Designing a minibinder for a Streptomyces AMP-binding protein

The target is an AMP-binding protein from an unclassified Streptomyces, possibly a single domain of it: MPAPGRRTPDTLLDVLLHAAEDVPGQEIVHVRDDGHDHVVTYAALRDDALRVAGGLRATGPAPGTPVPLLADSGADFQPLFWGALAAGLVPVPLAPEAQRVGPVWELLGRPPVLVDDRTEGLLAELPGPVHALRLAELRTSAPPV

The starting minibinder is: MAIKISIDRDPETKNWYLTIDIDDDPERVKISDADDPDDPNPYLVQIDGTVTKLNGDEPVTLDFRR

Predicted structure:
């Protein structure tokens, strides 16, 4: 049975924006390492991502830049991921382990790296200075997009 | 149209997965490259839904336009 014709998302970011418009109060649940769930609505995630994008556009790399993304939880991963897309960047999600991150960072030309408070310490293990893009700073450093 | 989106991480491999569910038809794709420690080539997630392995031959594109 064919689905009815309908306007569809043009980009991956549009998928989130459509969900936030259609079911803004619907919750997304992430299981955290401590066994407690973190709950966010689609609307809250959109708003958080747009704040992060504002920070990235103000002080971050040029659009089109691939940037590694190191997050230890879905609560931090998602605003960094969607925020990077909204800023025109290309997120490169990686396991937060130096032996995996180091080679990728070198391969990409030592780009800035997206981190949260829990993964930032990993950057000290890389073989050179790292431009860290910190979630907490990105959320508050500039107007949202 | 009912659109759902989620991101989850495999606790053993630490890989991240993105799922897009349109009208109860979910599509799940790996968006990180922790599978092979000897292969440094990452996956790049592009805004058009294309997940490309650097130096790889064939991208995976999420089908959210169905």
């Amino acid at each position: 049975m064919p689905a009815p014709g309908r306007r569809t998302p043009d980009t991956l970011l549009d998928v989130l924006l459509h969900a936030a418009e259609d079911v803004p109060g619907q919750e997304i649940v992430h299981v955290r390492d401590d066994g407690h769930d973190h709950v966010v609505t689609y609307a809250a995630l959109r708003d958080d991502a747009l704040r992060v994008a504002g920070g990235l556009r103000a002080t971050g790399p040029a659009p089109g830049t691939p940037v590694p993304l190191l997050a230890d939880s879905g609560a931090d991963f998602q605003p960094l991921f969607w925020g990077a897309l909204a800023a025109g960047l290309v997120p490169v999600p990686l396991a937060p382990e130096a032996q995996r991150v180091g080679p990728v960072w070198e391969l990409l030309g030592r780009p800035p790296v997206l981190v949260d408070d829990r993964t930032e310490g990993l950057l000290a293990e890389l073989p050179g200075p790292v431009h860290a893009l910190r979630l907490a700073e990105l959320r508050t450093s500039a107007p949202p997009v | 149209m009912a659109i759902k989106i989620s991101i989850d991480r495999d606790p053993e491999t630490k890989n991240w997965y993105l799922t897009i569910d349109i009208d109860d038809d979910p599509e799940r794709v790996k968006i990180s490259d922790a599978d092979d420690p000897d292969d440094p080539n990452p996956y790049l997630v592009q805004i058009d839904g294309t997940v490309t392995k650097l130096n790889g031959d064939e991208p995976v594109t999420l089908d959210f336009r169905r």

All structures here are predicted, and every binding outcome is computed from them rather than measured.

Q: Does mutating the binder's Leu44 to Ala favour or disfavour binding?

A: It is predicted to disfavour binding strongly. Leu44, on the fourth strand, rests against the target's Pro66 and Val90, and with Ala the complex cannot be modelled reliably. A methyl group is probably too small to cover this nonpolar patch. The starting design remains the incumbent.

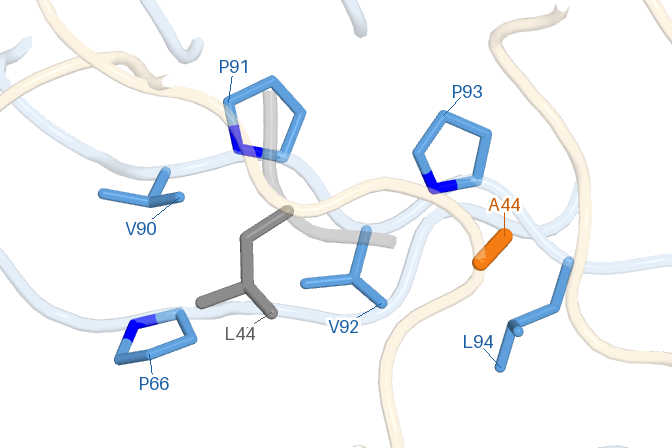
Leu44 to Ala, laid onto the earlier pose near target Pro66 and Val90, with the old side chain gray, the new one orange and target residues blue. These views use one predicted model apiece and draw its polar contacts as dashes; only those that persist from model to model count as bonds in the text.

Q: How does a mutant with Gln46 to Lys and Ile47 to Arg stack up against the incumbent?

A: Ahead in predicted binding, so it becomes the incumbent. Position 46, on the fourth strand, only grazes target Leu12, Leu85 and Val90 either way. In the following loop, Arg47 retains the backbone hydrogen bond to target Leu12 and the contact with Thr11, but gives up Leu13 and Leu85. Binder Leu44 gains target Val92. These shifts do not clearly explain the gain, and neither mutation can be credited alone.

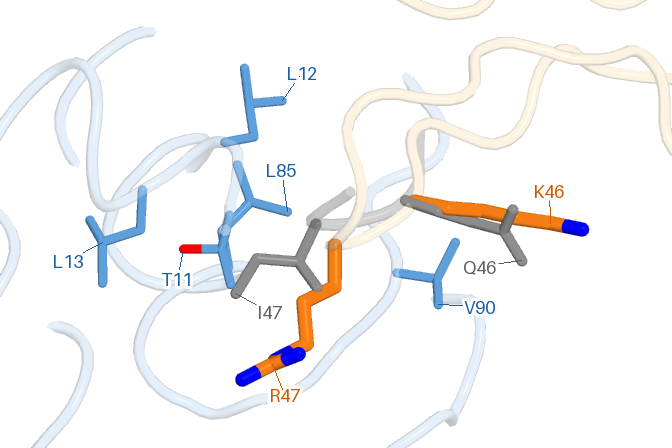
Gln46 to Lys and Ile47 to Arg, with target Thr11, Leu12, Leu13, Leu85 and Val90.

Q: Is the effect of Ile7 to Gln on affinity positive, negative or null?

A: Negative, by prediction. From the first strand, Ile7 meets Phe77, Gln78, Phe81 and Trp82 on a target helix; Gln reaches only Phe77 and Gln78. Its polar amide probably pays for shedding water beside this largely aromatic surface. Ile7 stays.

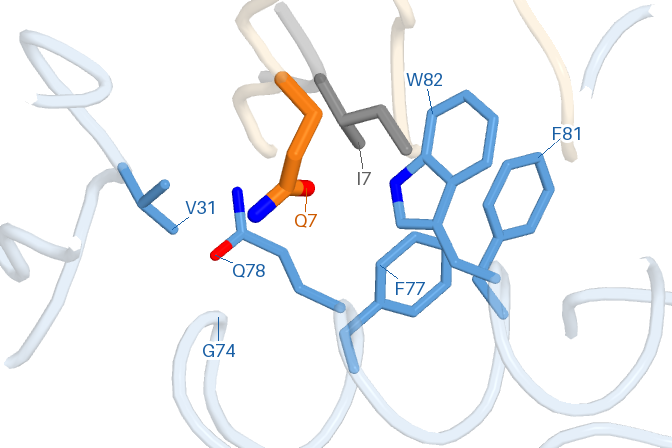
Ile7 to Gln, with target Phe77, Gln78, Phe81 and Trp82.

Q: Say we engineer in Pro40 to Tyr and Pro42 to Leu. Gain, loss or no real change?

A: A large predicted loss, and both are discarded. In this binder loop, Pro40 brushes target Arg100, Val104 and Leu107, while Pro42 sits against Val92 and Val104. The mutant yields no trustworthy placement. Lost proline rigidity or added bulk could be responsible, at either position.

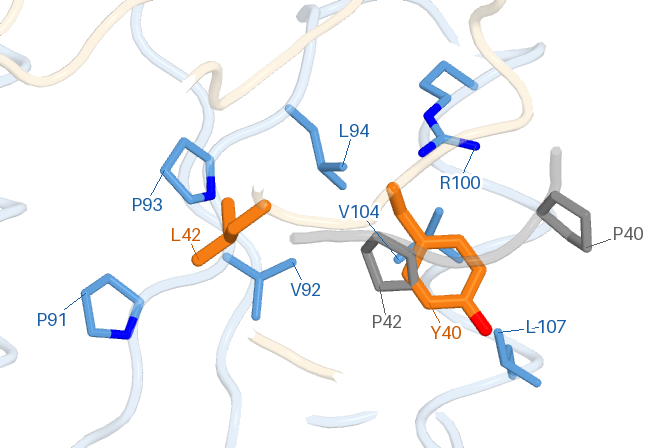
Pro40 to Tyr and Pro42 to Leu, laid onto the earlier pose near target Val92, Arg100, Val104 and Leu107.

Q: Does Arg66 to Ser help or hinder binding?

A: Neither, in the model. The binder's last residue only skims target Thr8, and Ser has no lasting contact, so there seems little to lose. Binder Arg47 also slips off target Thr11 without evident cost. The incumbent stands.

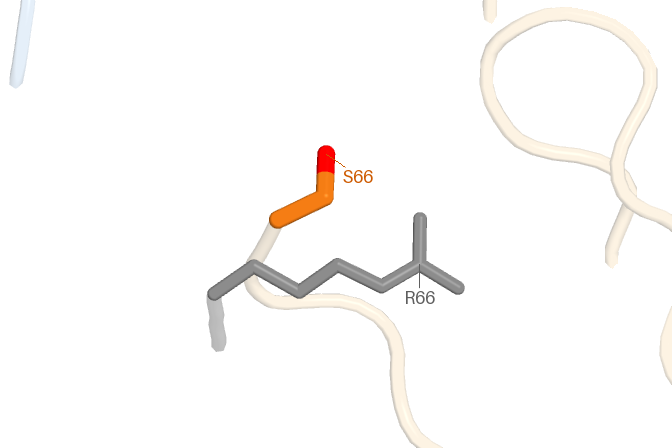
Arg66 to Ser, with no target residue near enough to draw.

Q: Where does a mutant with Met1 to Ile and Phe64 to Asp place relative to the incumbent?

A: Behind it in predicted binding. At the binder's tip, Ile1 settles against target Arg7, which Met hardly reached. However, Phe64, in the tail, covered target Pro9, Thr11, Leu12 and Val15, and Asp holds none of them. Trading an aromatic ring for a charge on a mostly nonpolar patch is the likelier cause, though it is not tested alone. Neither mutation is kept.

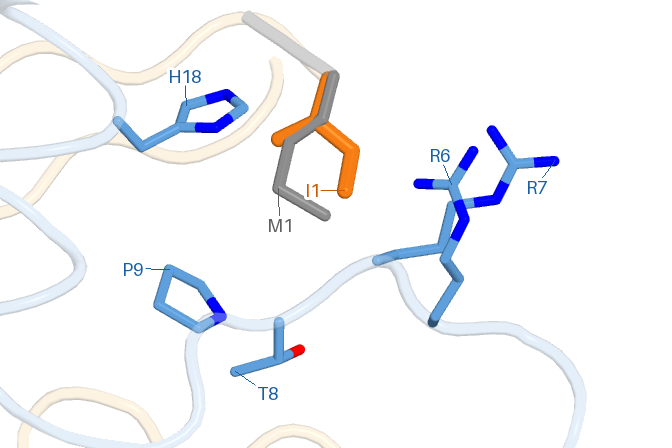
Met1 to Ile, with target Arg6, Arg7, Thr8 and Pro9.

Q: Is Leu18 to Phe positive, negative or null for affinity?

A: Essentially null, as computed. On the second strand, Leu18 touches target Leu12 and Trp82, whereas Phe touches Phe81 and Trp82. Binder Trp16 and Leu62 gain contacts while Ile7, Ile31 and Leu44 lose some, so the ring seems merely to redistribute the packing. Leu18 stays.

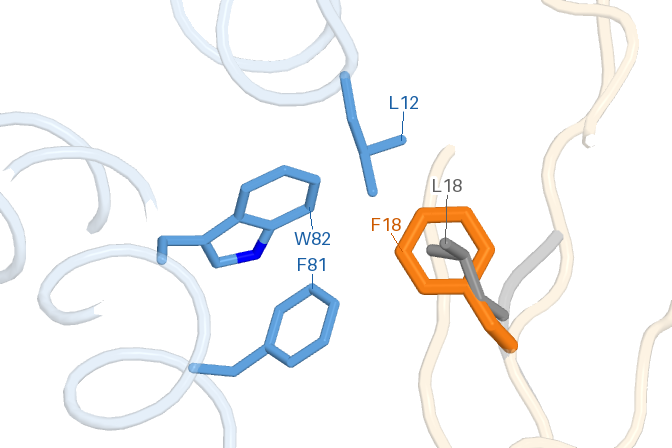
Leu18 to Phe, with target Leu12, Phe81 and Trp82.

Q: Suppose we change Val45 to Met. Does binding gain, lose or hold steady?

A: A loss is predicted. Val45, on the fourth strand, lies against target Phe81 and Pro93 and forms a backbone hydrogen bond with Pro91. Met keeps these and adds packing against Pro91, but binder Leu18 loses target Trp82 and binder Ile31 loses Phe81. The longer side chain probably crowds its neighbours. Val45 stays.

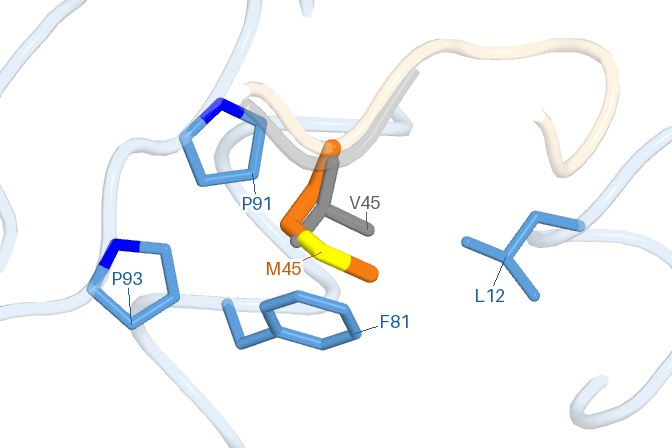
Val45 to Met, with target Phe81, Pro91 and Pro93.

Q: Does Leu44 to Pro favour or disfavour binding?

A: The prediction is that it disfavours binding. Leu44 now spans target Val90 and Val92, but Pro reaches only Val92, and the preceding binder loop rearranges its contacts around target Arg100 and Leu107. Like Ala, Pro seems too short for this patch, and it also suits a strand poorly. Leu44 stays.

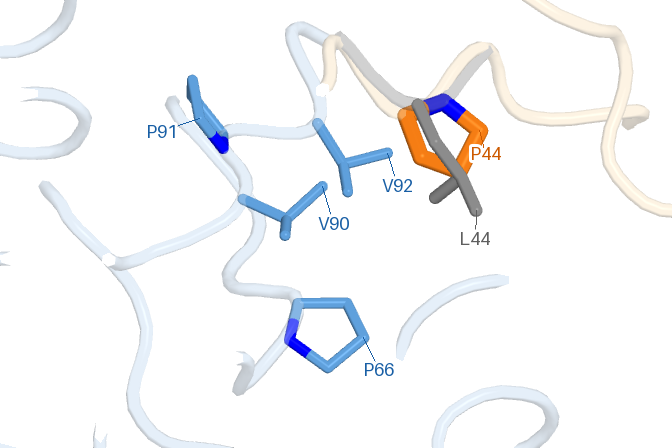
Leu44 to Pro, with target Pro66, Val90 and Val92.

Q: How does a mutant with Pro42 to Phe and Arg47 to Lys compare with the incumbent?

A: It falls behind in modelled binding. Phe42 extends this loop's reach from target Val92 and Val104 to Leu107 and Leu108, but binder Leu44 loses Val92 and binder Leu18 loses Trp82. Lys47 keeps the backbone bond to target Leu12 but not the Thr11 contact. The ring may displace useful packing, although the mutations cannot be judged separately. Both are dropped.

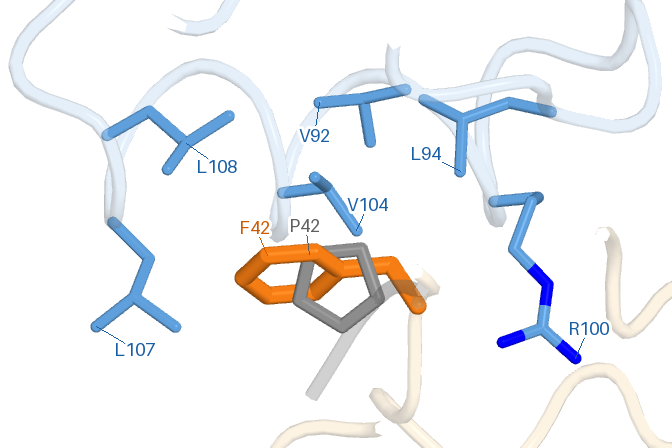
Pro42 to Phe, with target Val92, Val104, Leu107 and Leu108.

Q: Is the joint effect of Glu27 to Leu and Asn41 to Asp positive, negative or null?

A: Negative for predicted affinity. Position 27, on the third strand, has no persistent target contact in either form. Loop residue Asn41 lightly touches target Arg100 and Leu107, and Asp loses even that. Such small contact changes leave the result unexplained. The incumbent stands.

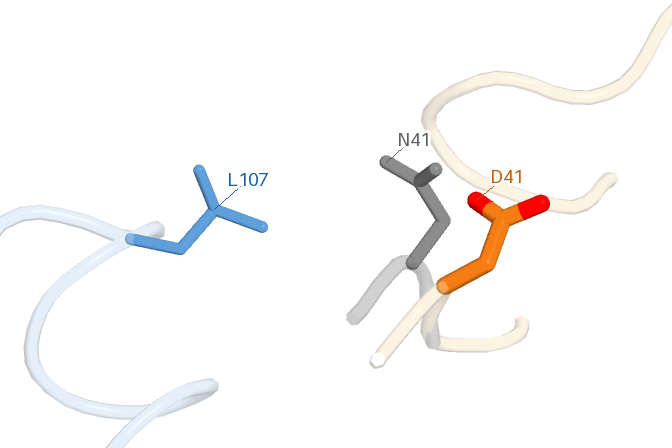
Asn41 to Asp, with target Leu107.

Q: Say we introduce Asp33 to Glu in the binder. Gain, loss or no real change?

A: No real change is predicted. This loop Asp only grazes target Pro93 and Arg100, and Glu makes no stable contact. Lengthening a peripheral side chain while keeping its charge apparently matters little. Asp33 stays.

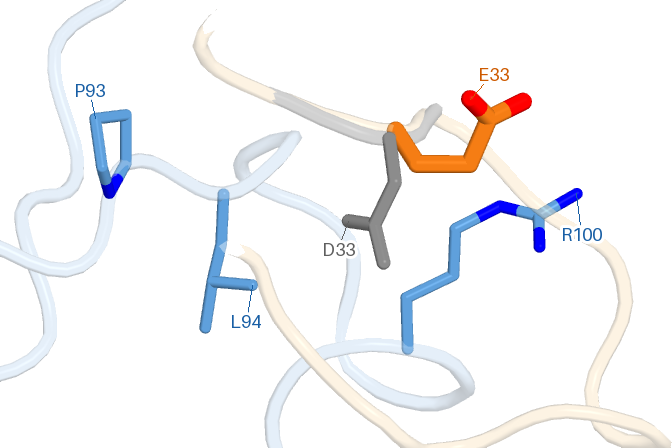
Binder Asp33 to Glu, with target Pro93, Leu94 and Arg100.

Q: Does Leu62 to Phe work for or against binding?

A: For it, according to the model, and this mutant becomes the incumbent. Leu62, in the binder's tail, scarcely reaches target Leu12, whereas Phe rests against it, and binder Leu18 gains target Phe81. The larger ring plausibly fills spare room at the edge of the hydrophobic interface.

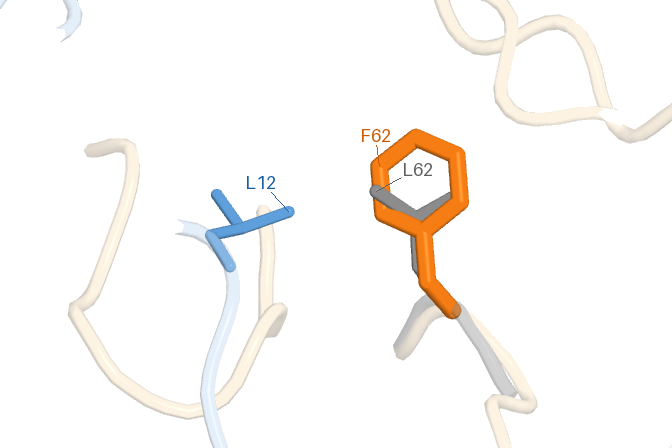
Leu62 to Phe, with target Leu12.

Q: How does the Val45 to Phe mutant stack up against the incumbent?

A: Far behind in predicted binding. Like Met, Phe keeps this strand position's contacts and adds packing against target Pro91. Yet binder Ile7 and Leu18 both lose target Phe81, and Leu18 also loses Leu12. A rigid ring seems to crowd this site even more than flexible Met does. Val45 stays.

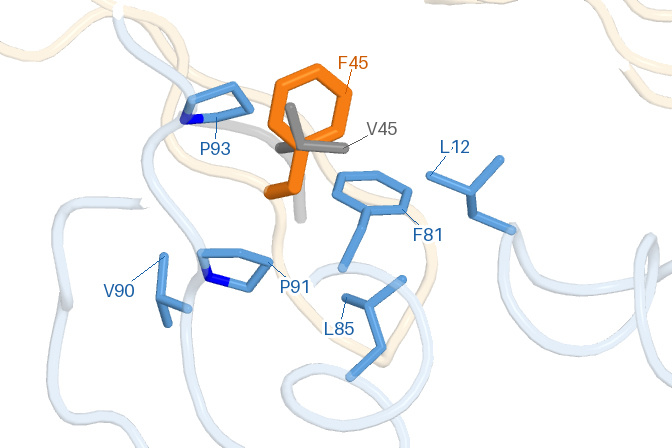
Val45 to Phe, with target Leu12, Phe81, Pro91 and Pro93.

Q: Are Ser32 to Ala and Pro37 to Asp together positive, negative or null for affinity?

A: Negative, as modelled. Both are loop positions: Ala32 loosens Ser's contact with target Pro93, and Asp37 loses Pro's faint touch on target Gln99. On the first strand, binder Ile3 and Ile5 gain contacts, while Ile7 loses target Gln78 and Phe81 and Arg9 loses its hydrogen bond to target Asp72's backbone. The binder may be shifting, but which mutation is responsible is unclear. Neither is kept.

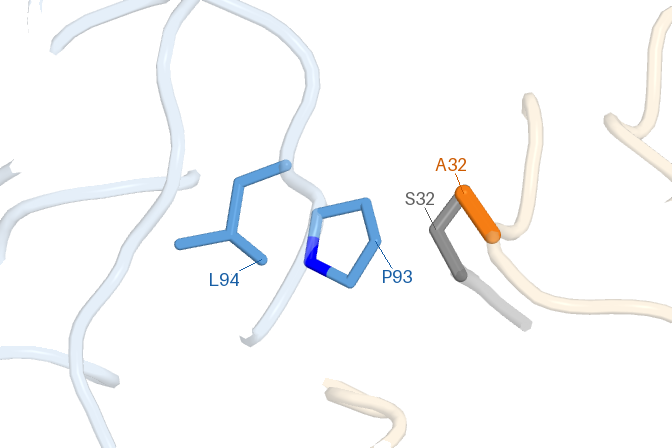
Ser32 to Ala, with target Pro93 and Leu94.

Q: Say we make Ile7 to Ala. Gain, loss or no real change?

A: A predicted gain, and this becomes the incumbent. Ala keeps target Phe77 and Gln78 but gives up Phe81. Nearby, binder Ile5 gains target Tyr42, Arg9 gains Pro96 and Trp16 gains Ala71, although Leu18 and Ile31 lose some aromatic contacts. A small nonpolar residue may let the first strand settle more comfortably. Since Gln also lost Phe81, its poorer result probably reflects polarity and size rather than that missing contact.

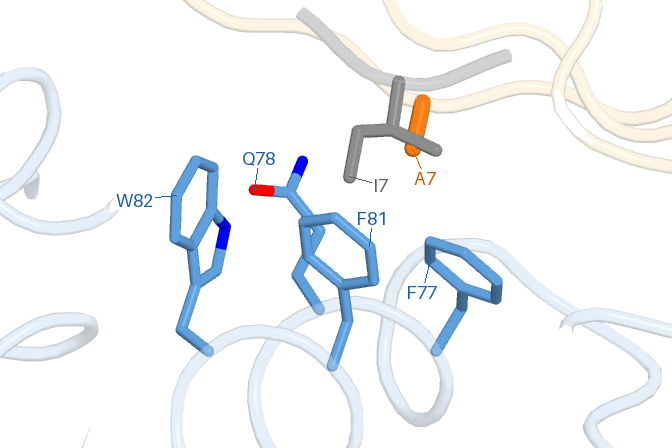
Ile7 to Ala, with target Phe77, Gln78, Phe81 and Trp82.

Q: Does Arg9 to Glu favour or disfavour binding?

A: It is expected to disfavour binding. Arg9, on the first strand, lies against target Pro96, whereas Glu puts a negative charge near target Asp72, where repulsion is likely. Binder Trp16 also loses its hydrogen bond to the backbone of target Leu94. Arg9 stays.

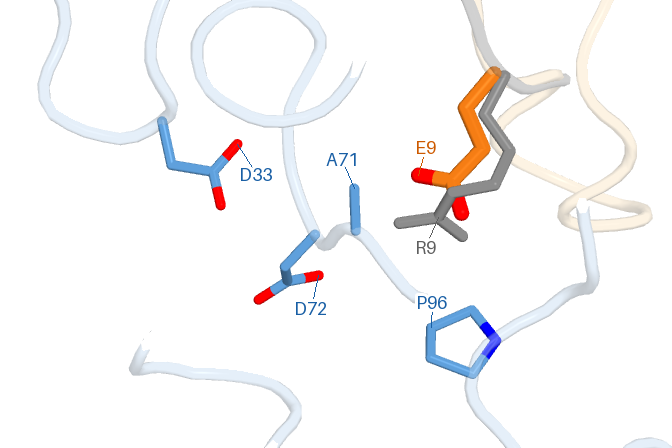
Arg9 to Glu, with target Asp33, Ala71, Asp72 and Pro96.

The best design carries Ile7 to Ala, Gln46 to Lys, Ile47 to Arg and Leu62 to Phe. Its interface is confidently modelled, and it is predicted to bind far better than the start: MAIKISADRDPETKNWYLTIDIDDDPERVKISDADDPDDPNPYLVKRDGTVTKLNGDEPVTFDFRR

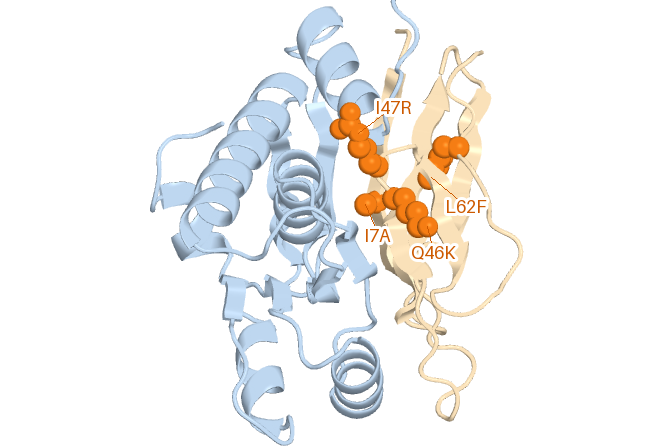
The final complex, with the target pale blue, the binder pale orange and side chains that differ from the start as orange spheres.

For this target, the predictions favour a closely fitted nonpolar interface. Binder Ile5, Trp16 and Leu18 cover the target's helices around Leu12, Val15, Phe77, Phe81 and Trp82, and Phe64 caps the patch from Pro9 to Val15. Position 44 needs leucine's reach to target Val90, position 45 a compact valine, and position 7 does best with alanine. Phe is favoured at 62, although its contact with target Leu12 does not persist in the final model.

The predictions also support keeping the backbone hydrogen bonds from binder positions 45 and 47 to target Pro91 and Leu12, and Arg at 9. Lys46 with Arg47, and Pro40 with Pro42, have support only as pairs. Avoid bulk at 45, short side chains at 44, a polar amide at 7, negative charge near target Asp72 and probably charge at 64. Extra contacts at one position are not worth having if they displace the packing around it.